Reading an antibody interface on an NTF2 family protein

An arginine stands out on one helix of this target, at the edge of a site rich in valines and leucines. The target is a nuclear transport factor 2 (NTF2) family protein from Actinomycetes, and the binder is an antibody Fv. All structures and binding changes here come from computer prediction, with nothing measured in the lab.

Target: MLHVPGRSTNTGDHAGREAVVGFVVKAATLSQGTLKLHVHRVLADDEAAVALATYTATRPDREVPLENNLAHVITMRDGRIAESWLHSRDQYEVDAFWGE

Starting antibody: VH: QVQLPESGPRLVKPSETLSLTCSVSGEFNEFSVITLTWIRQHPGKGLEWIGNIYDDGTYSYSPSLKTRLTISIDTSKNQFYLRLNSATAADTAVYYCARREIEVDILELTFSVIDVWGQGTTVTVSS VL: DIVMTQSPLSLPVTPGEPASISCRSSQSPLLSGGNSYFDWYLQKPGQSPQLLIYLVFFRDSGVPDRFSGSGSGTYFTLKISRVEAEDVGVYYCMQSSEKRRTFGQGTKVEIK

This is the structural model for those sequences.
Amino acid sequence: MLHVPGRSTNTGDHAGREAVVGFVVKAATLSQGTLKLHVHRVLADDEAAVALATYTATRPDREVPLENNLAHVITMRDGRIAESWLHSRDQYEVDAFWGE
Amino acid sequence: QVQLPESGPRLVKPSETLSLTCSVSGEFNEFSVITLTWIRQHPGKGLEWIGNIYDDGTYSYSPSLKTRLTISIDTSKNQFYLRLNSATAADTAVYYCARREIEVDILELTFSVIDVWGQGTTVTVSS
Amino acid sequence: DIVMTQSPLSLPVTPGEPASISCRSSQSPLLSGGNSYFDWYLQKPGQSPQLLIYLVFFRDSGVPDRFSGSGSGTYFTLKISRVEAEDVGVYYCMQSSEKRRTFGQGTKVEIK
């Protein structure tokens, strides 16, 4: 399950394969393919991983590009991803950028 | 780029069943969605959608063909089938199968689309 | 029923010059549940159709950057910034919804 905090049309909990694919595709569509993410570091043990990343994006109706520091927390069960959490440095900036 | 060969009889008599097979392959990925599609093209005309199989096992048929149409898949043989009953000369066309895959990398938050069409099989319905 | 209407249906072009093809859908894809797909395909002479632009904006792998897609609502455009001889063929728009796919009539692009 992918958990996306905030108050935009692509936030909330995305359960299952089709919903997760839909989340990623929608973010790419809203940003018209400008979303770029760089993973700086991965910290992990047998149960969880955290990817520390920065992404940038632009949208036609937003004057300022977004640059967001992200902690992507992934929990594991039986060698598979069980849950995924997206934690932004500044959720207010993220909500303003991706919001309705 | 993967090819999707179609096969089946190229000549079909009126009132008989038009049957085609498309060899498809694909491993299930946790973060991908696959759709299999039949399309046809009448001589000198544009593309006409026939039907889909979706990743959840459901089917969707063109309304104009659905009373005569059966689409199915045998995953053990990696084969995707088209059956069109009660063929007429109006069913003469080039028949294509197509596979569309949307695959996501959840760490990079990226996706890719792989959309592959077969080379097409001409089916003639004639006595 | 969704109808996809392409314009023009025939487009003679001169190499080196820009070209534009439009496609209008009878209903906004947003009215069909919020998840819609809109693609452009090219069928070169004697070949199967091949994906050119997917999800309105994205070029398929290996497609030159002279091709671009745009649009929203019910109106979509494919542009070729500088036409080349290899760009001839029939261009189709296609929309996909949860229950069906619909192709436009096709636009035949050929060298004058």
């Amino acid at each position: 399950m992918l958990h996306v905090p905030g108050r935009s049309t692509n936030t909330g909990d995305h359960a299952g394969r089709e919903a997760v694919v839909g989340f990623v595709v929608k973010a790419a569509t809203l940003s018209q393919g400008t979303l770029k993410l760089h993973v700086h570091r991965v910290l992990a043990d047998d149960e969880a991983a955290v990817a520390l990343a920065t992404y940038t994006a632009t949208r036609p109706d937003r004057e300022v590009p977004l640059e967001n520091n992200l902690a992507h927390v992934i929990t594991m069960r039986d060698g598979r991803i069980a849950e995924s959490w997206l934690h932004s440095r500044d959720q207010y900036e993220v909500d303003a950028f991706w919001g309705e | 780029q993967v090819q999707l060969p179609e096969s089946g009889p190229r000549l079909v008599k009126p009132s008989e069943t038009l049957s085609l097979t498309c060899s498809v392959s694909g491993e299930f990925n946790e973060f991908s969605v696959i759709t299999l599609t039949w399309i046809r093209q009448h001589p000198g005309k544009g593309l006409e959608w026939i039907g889909n199989i979706y990743d959840d096992g459901t089917y969707s048929y063109s309304p104009s063909l659905k009373t005569r149409l059966t689409i199915s898949i045998d995953t053990s043989k990696n084969q995707f089938y088209l059956r069109l009953n009660s063929a007429t000369a109006a069913d003469t066309a080039v028949y294509y199968c197509a596979r569309r895959e949307i695959e996501v990398d959840i760490l990079e938050l990226t996706f890719s689309v792989i959309d592959v069409w077969g080379q097409g099989t001409t089916v003639t319905v004639s006595s | 029923d969704i109808v996809m209407t392409q314009s023009p249906l025939s487009l003679p072009v001169t190499p080196g010059e820009p070209a534009s093809i439009s496609c209008r859908s009878s209903q906004s894809p947003l009215l069909s549940g919020g998840n819609s797909y809109f693609d452009w395909y090219l069928q070169k002479p004697g070949q199967s159709p091949q994906l050119l632009i997917y999800l309105v904006f994205f070029r398929d792998s290996g497609v030159p950057d002279r091709f671009s897609g745009s649009g929203s609502g019910t109106y979509f455009t494919l542009k070729i910034s500088r036409v080349e001889a290899e760009d001839v063929g029939v261009y189709y728009c296609m929309q996909s919804s949860e229950k069906r796919r619909t192709f436009g009539q096709g636009t035949k692009v050929e060298i004058k």

Numbering is sequential along each chain. Antibody residues are marked heavy or light, and the rest belong to the target. At the start, heavy CDR-H1 and CDR-H2 meet that arginine, Arg17, while CDR-H3 reaches from the helix to the strands. Each mutant is compared with the reference, the best design so far.

1. Q: What do serine in place of heavy Thr110 and valine in place of light Gly34 do? A: The mutant is a better predicted binder and becomes the reference. Heavy 110 only grazes Val24 either way. Light Gly34 has no lasting contact, whereas valine rests against Glu18 and Val21, so added packing is the likelier cause.

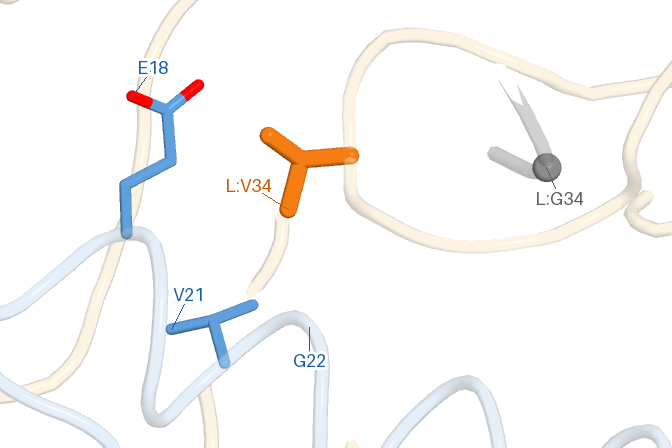
Valine in place of light Gly34 near Glu18 and Val21, with the old side chain gray, the new one orange and target residues blue. These views use one predicted model apiece and draw its polar contacts as dashes; the discussion ignores those that don't recur across predictions.

2. Q: What about tryptophan in place of both heavy Glu30 and heavy Glu108? A: This is predicted to impair binding severely. Heavy Trp108 gains packing on Leu2, Val20, Ile81 and Ser84, but heavy 30 loses its hydrogen bond to the Ile81 backbone. More hydrophobic contact evidently guarantees nothing.

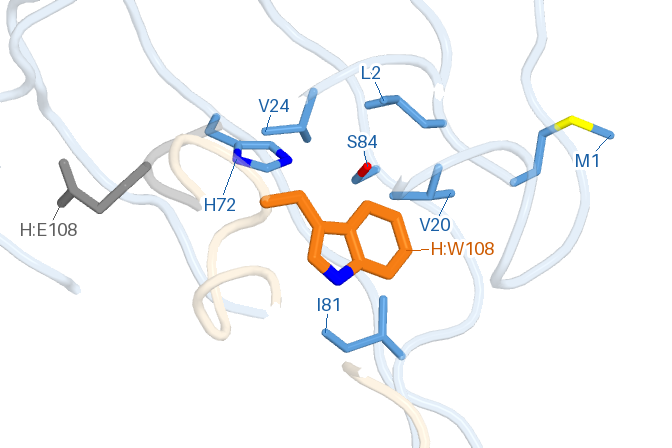
Tryptophan in place of heavy Glu108, with Leu2, Val20, Ile81 and Ser84.

3. Q: How do aspartate in place of heavy Phe31 and leucine in place of heavy Ile106 fare? A: Predicted binding is about unchanged, so the reference stays. Heavy 31 gives up packing on Val20 and Ile81, while heavy Leu106 settles against Val20 and His72. The changes may cancel.

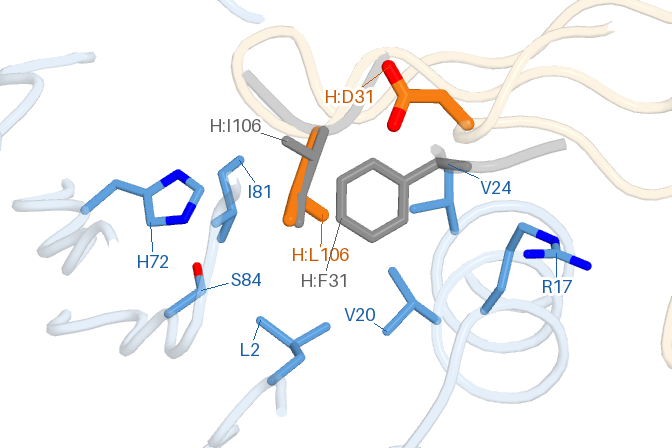
Heavy Asp31 and Leu106, with Arg17, Val20, His72 and Ile81.

4. Q: What follows from phenylalanine in place of heavy Leu107 and Leu109, arginine in place of heavy Glu108, and alanine in place of light Gly33? A: The result is a poorer predicted binder. The rings keep the leucines' contacts with Ile74 and Leu37 and add Ile81 and Leu86, while heavy Arg108 and light Ala33 touch little. The contacts do not explain the decline.

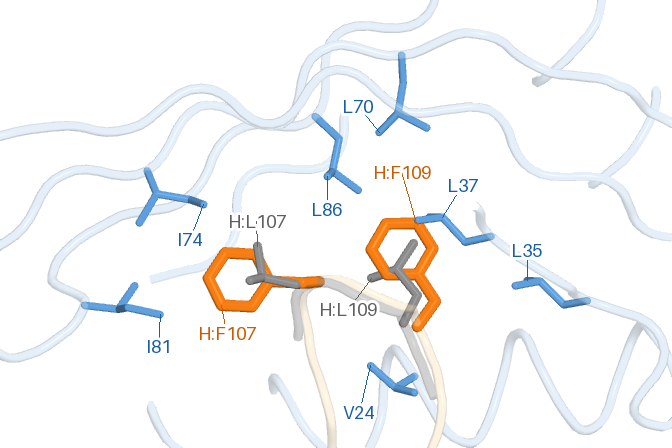
Heavy Phe107 and Phe109, with Leu37, Ile74, Ile81 and Leu86.

5. Q: And leucine in place of heavy Val104, with alanine in place of heavy Ile106? A: The pair is predicted to impair binding. Heavy 104 still lies on Val21 and Val24, but the short heavy Ala106 no longer brushes Val20, and heavy Leu107 leaves Ile74. The loop may fit less snugly.

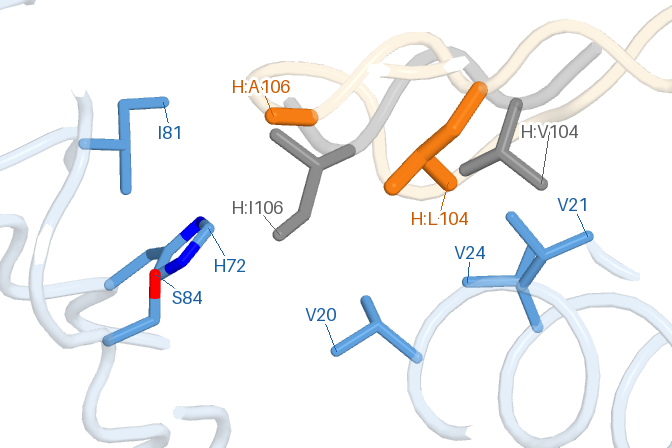
Heavy Leu104 and Ala106, with Val20, Val21, Val24 and His72.

6. Q: What happens with glutamine in place of heavy Glu30 and valine in place of light Asn35? A: These swaps are predicted to improve binding, giving a new reference. Glutamine keeps the Ile81 backbone hydrogen bond and adds packing on Arg80 and Ile81. Light 35 trades a hydrogen bond to Glu18 for packing on Val25, Lys26 and Thr29, and light Val34 shifts to Lys26 and Leu30. Either swap could be responsible.

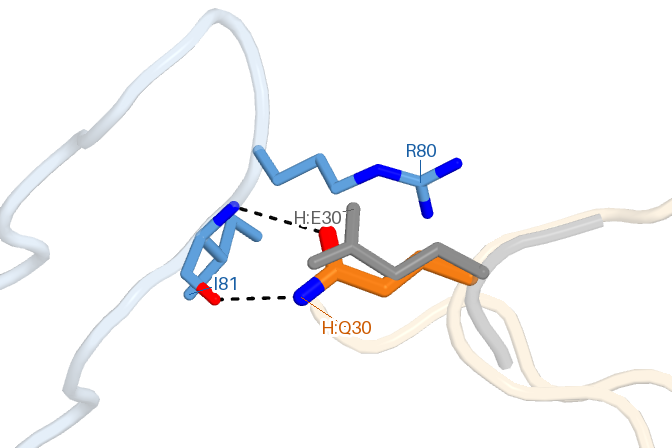
Glutamine in place of heavy Glu30, with Arg80 and Ile81.

7. Q: What do glycine in place of heavy Asn29 and threonine in place of light Val35 bring? A: The mutant is a comparable predicted binder and is not kept. Heavy 29 loses only a glancing touch on Arg17. Light Thr35 loses the valine's contacts and light Val34 returns to Val21, suggesting that this loop has more than one workable position.

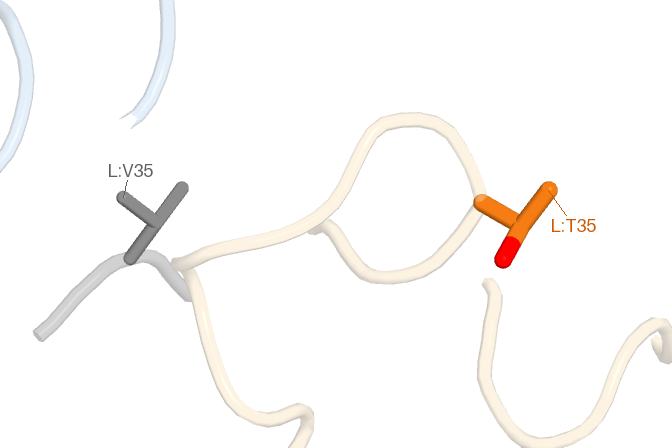
Threonine in place of light Val35, with no target residue close enough to draw.

8. Q: What about glycine in place of heavy Asn29, leucine in place of heavy Ile106 and Glu108, and aspartate in place of light Ser32? A: This is a better predicted binder and takes over as the reference. Heavy Leu106 firms up a loose contact with Val20, and heavy Leu108 replaces a charge beside the nonpolar Leu35 and Leu37. Light Asp32 skims Lys26, perhaps with some attraction, while heavy Gly29 makes no stable contact. No swap can be credited alone.

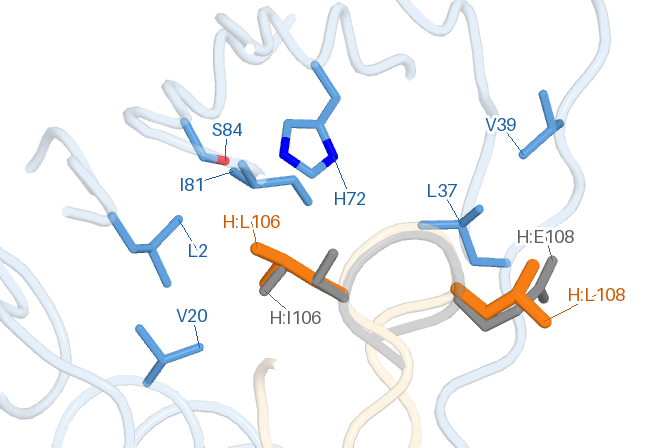
Heavy Leu106 and Leu108, with Val20, Leu37 and Val39.

9. Q: How do methionine in place of heavy Ile102 and tryptophan in place of heavy Ser110 do? A: They are predicted to impair binding. Flexible methionine loosens the isoleucine's packing on Val21, and tryptophan adds bulk with no closer contact to Val24.

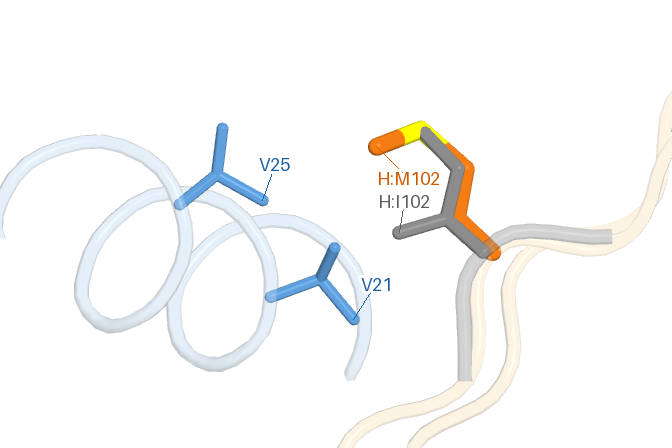
Methionine in place of heavy Ile102, with Val21 and Val25.

10. Q: What comes of tryptophan in place of heavy Gln30, tyrosine in place of heavy Ser32, phenylalanine in place of heavy Leu108, and isoleucine in place of heavy Ser110? A: The mutant is a far poorer predicted binder. Heavy Tyr32 preserves the backbone hydrogen bond to Arg17, heavy Phe108 meets Val39, and heavy 110 remains peripheral. The clearest loss is heavy 30's hydrogen bond and packing.

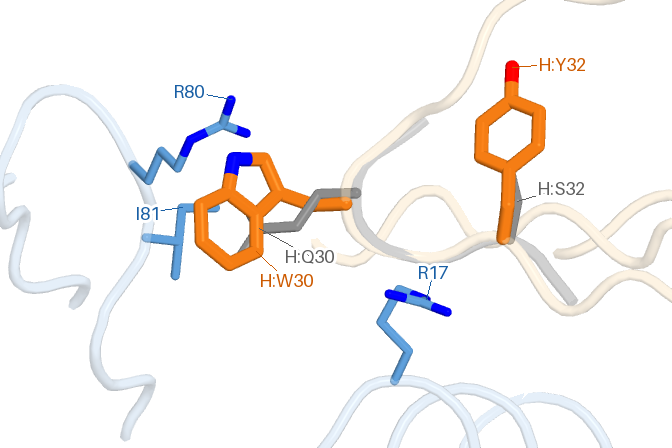
Heavy Trp30 and Tyr32, with Arg17, Arg80 and Ile81.

11. Q: And arginine in place of heavy Gln30, glycine in place of heavy Phe111, tyrosine in place of light Leu55, and methionine in place of light Phe58? A: Together they are predicted to impair binding greatly. Heavy Arg30 loses the hydrogen bond and puts a positive charge beside Arg80. Heavy Gly111 abandons packing on Val24, Val25 and Ala28, and light Met58 also leaves Ala28. Light Tyr55 gains Val25, apparently too little to compensate.

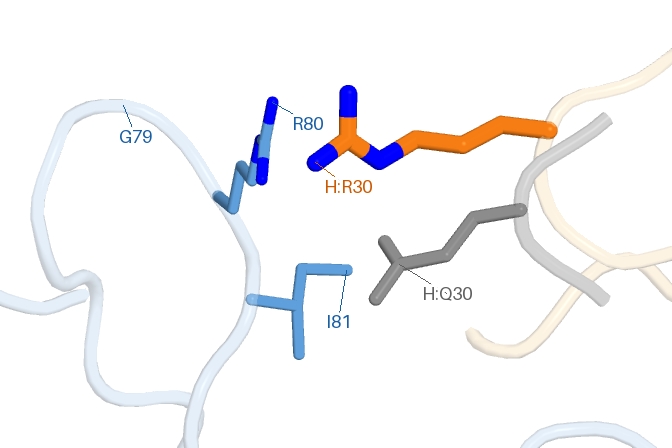
Arginine in place of heavy Gln30, with Arg80 and Ile81.

12. Q: What do methionine in place of heavy Phe31 and threonine in place of heavy Leu108 do? A: They give a poorer predicted binder. Methionine keeps Val20 but trades Ile81 for Arg17, and neighbouring heavy Gln30 loses its hold on Ile81 too. Threonine may also suit the nonpolar surroundings less than leucine.

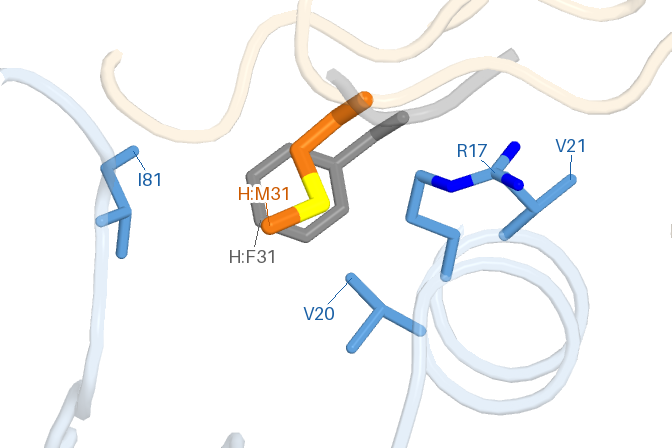
Methionine in place of heavy Phe31, with Arg17, Val20 and Ile81.

13. Q: What about tryptophan in place of heavy Gln30, with aspartate in place of light Val35? A: This is a much poorer predicted binder. Tryptophan spreads across Met76, Gly79, Arg80 and Ile81 but lacks the hydrogen bond. Light Asp35 and Val34 lose their packing on the helix, and heavy Leu106 slips off Val20. Similar light-chain losses were tolerated in mutant 7, which casts suspicion on the tryptophan or the new charge.

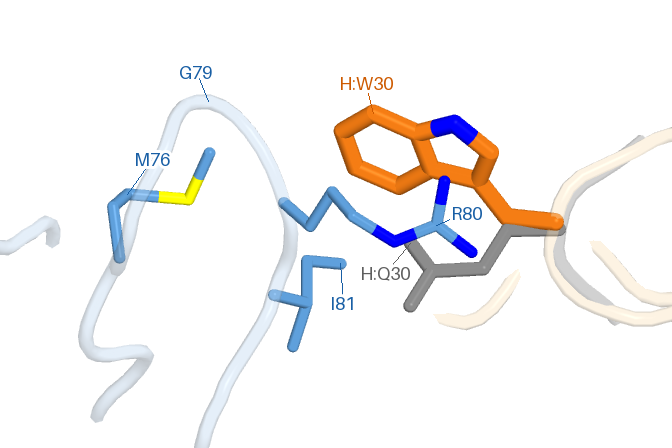
Tryptophan in place of heavy Gln30, with Met76, Gly79, Arg80 and Ile81.

14. Q: How do valine in place of heavy Ser32 and tyrosine in place of heavy Asp55 fare? A: Predicted binding barely moves, and the reference stands. Both the backbone hydrogen bond and the salt bridge to Arg17 disappear. Removing heavy Asp55's like charge near Glu18 may offset this, as may new packing of heavy Leu109 on the target's Tyr55.

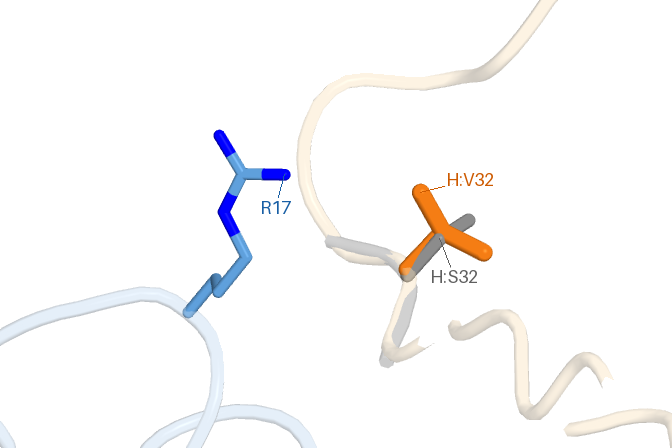
Valine in place of heavy Ser32, with Arg17.

15. Q: What follows from alanine in place of heavy Ser32 and aspartate in place of light Leu31? A: The mutant is an equivalent predicted binder and is set aside. The hydrogen bond to Arg17 involves the backbone and survives with alanine. Light 31 has no persistent target contact in either form.

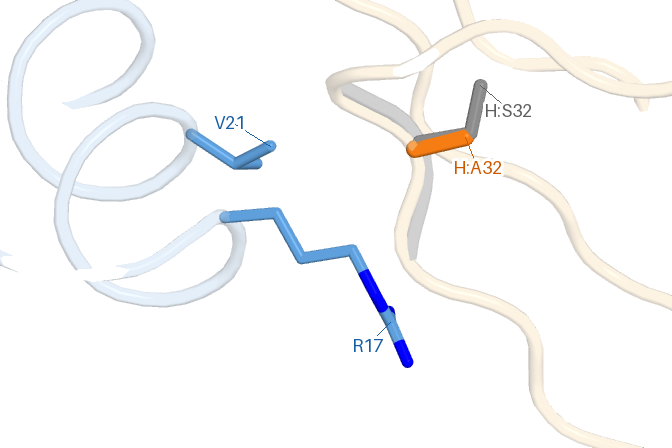
Alanine in place of heavy Ser32, with Arg17 and Val21.

16. Q: What happens with glutamate in place of heavy Gln30 and serine in place of heavy Leu108? A: The swaps are predicted to impair binding. Glutamate retains the Ile81 hydrogen bond but not the packing on Arg80. Small, polar serine no longer reaches Val39. Both may contribute.

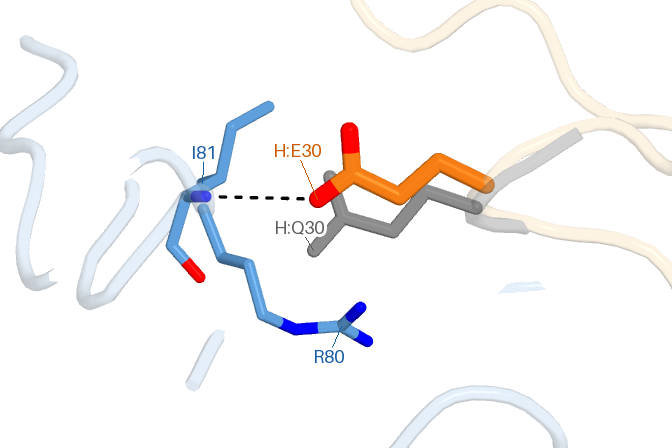
Glutamate in place of heavy Gln30, with Arg80 and Ile81.

The best design is mutant 8, which also carries the swaps of mutants 1 and 6. It is a far better predicted binder than the start, with a confidently modelled interface.

Final antibody: VH: QVQLPESGPRLVKPSETLSLTCSVSGEFGQFSVITLTWIRQHPGKGLEWIGNIYDDGTYSYSPSLKTRLTISIDTSKNQFYLRLNSATAADTAVYYCARREIEVDLLLLSFSVIDVWGQGTTVTVSS VL: DIVMTQSPLSLPVTPGEPASISCRSSQSPLLDGVVSYFDWYLQKPGQSPQLLIYLVFFRDSGVPDRFSGSGSGTYFTLKISRVEAEDVGVYYCMQSSEKRRTFGQGTKVEIK

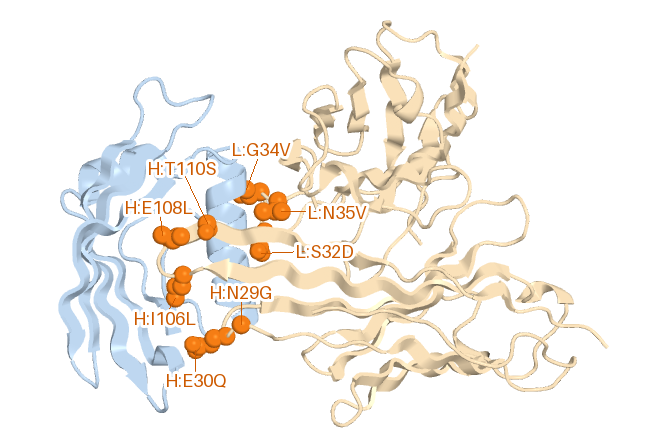
The whole final complex, with the target pale blue, the antibody pale orange and side chains that differ from the start as orange spheres.

So what does this target want? Every mutant combines swaps, so these preferences are inferences. The predictions favor nonpolar cover along the helix from Val20 to Leu30, supplied by heavy Phe31, Ile102, Val104, Leu106 and Phe111 and light Val34 and Val35. Light Phe57 and Phe58 continue that cover into the following loop. Toward Leu37 and Val39, they favor leucines at heavy 107 to 109. At heavy 30 they favor glutamine, which both hydrogen-bonds to the Ile81 backbone and packs on Arg80.

The predictions disfavor tryptophan or arginine at heavy 30, aromatic or polar replacements for heavy Leu108, and bulk at heavy 110. The contacts with Arg17, conspicuous as it is, appear negotiable.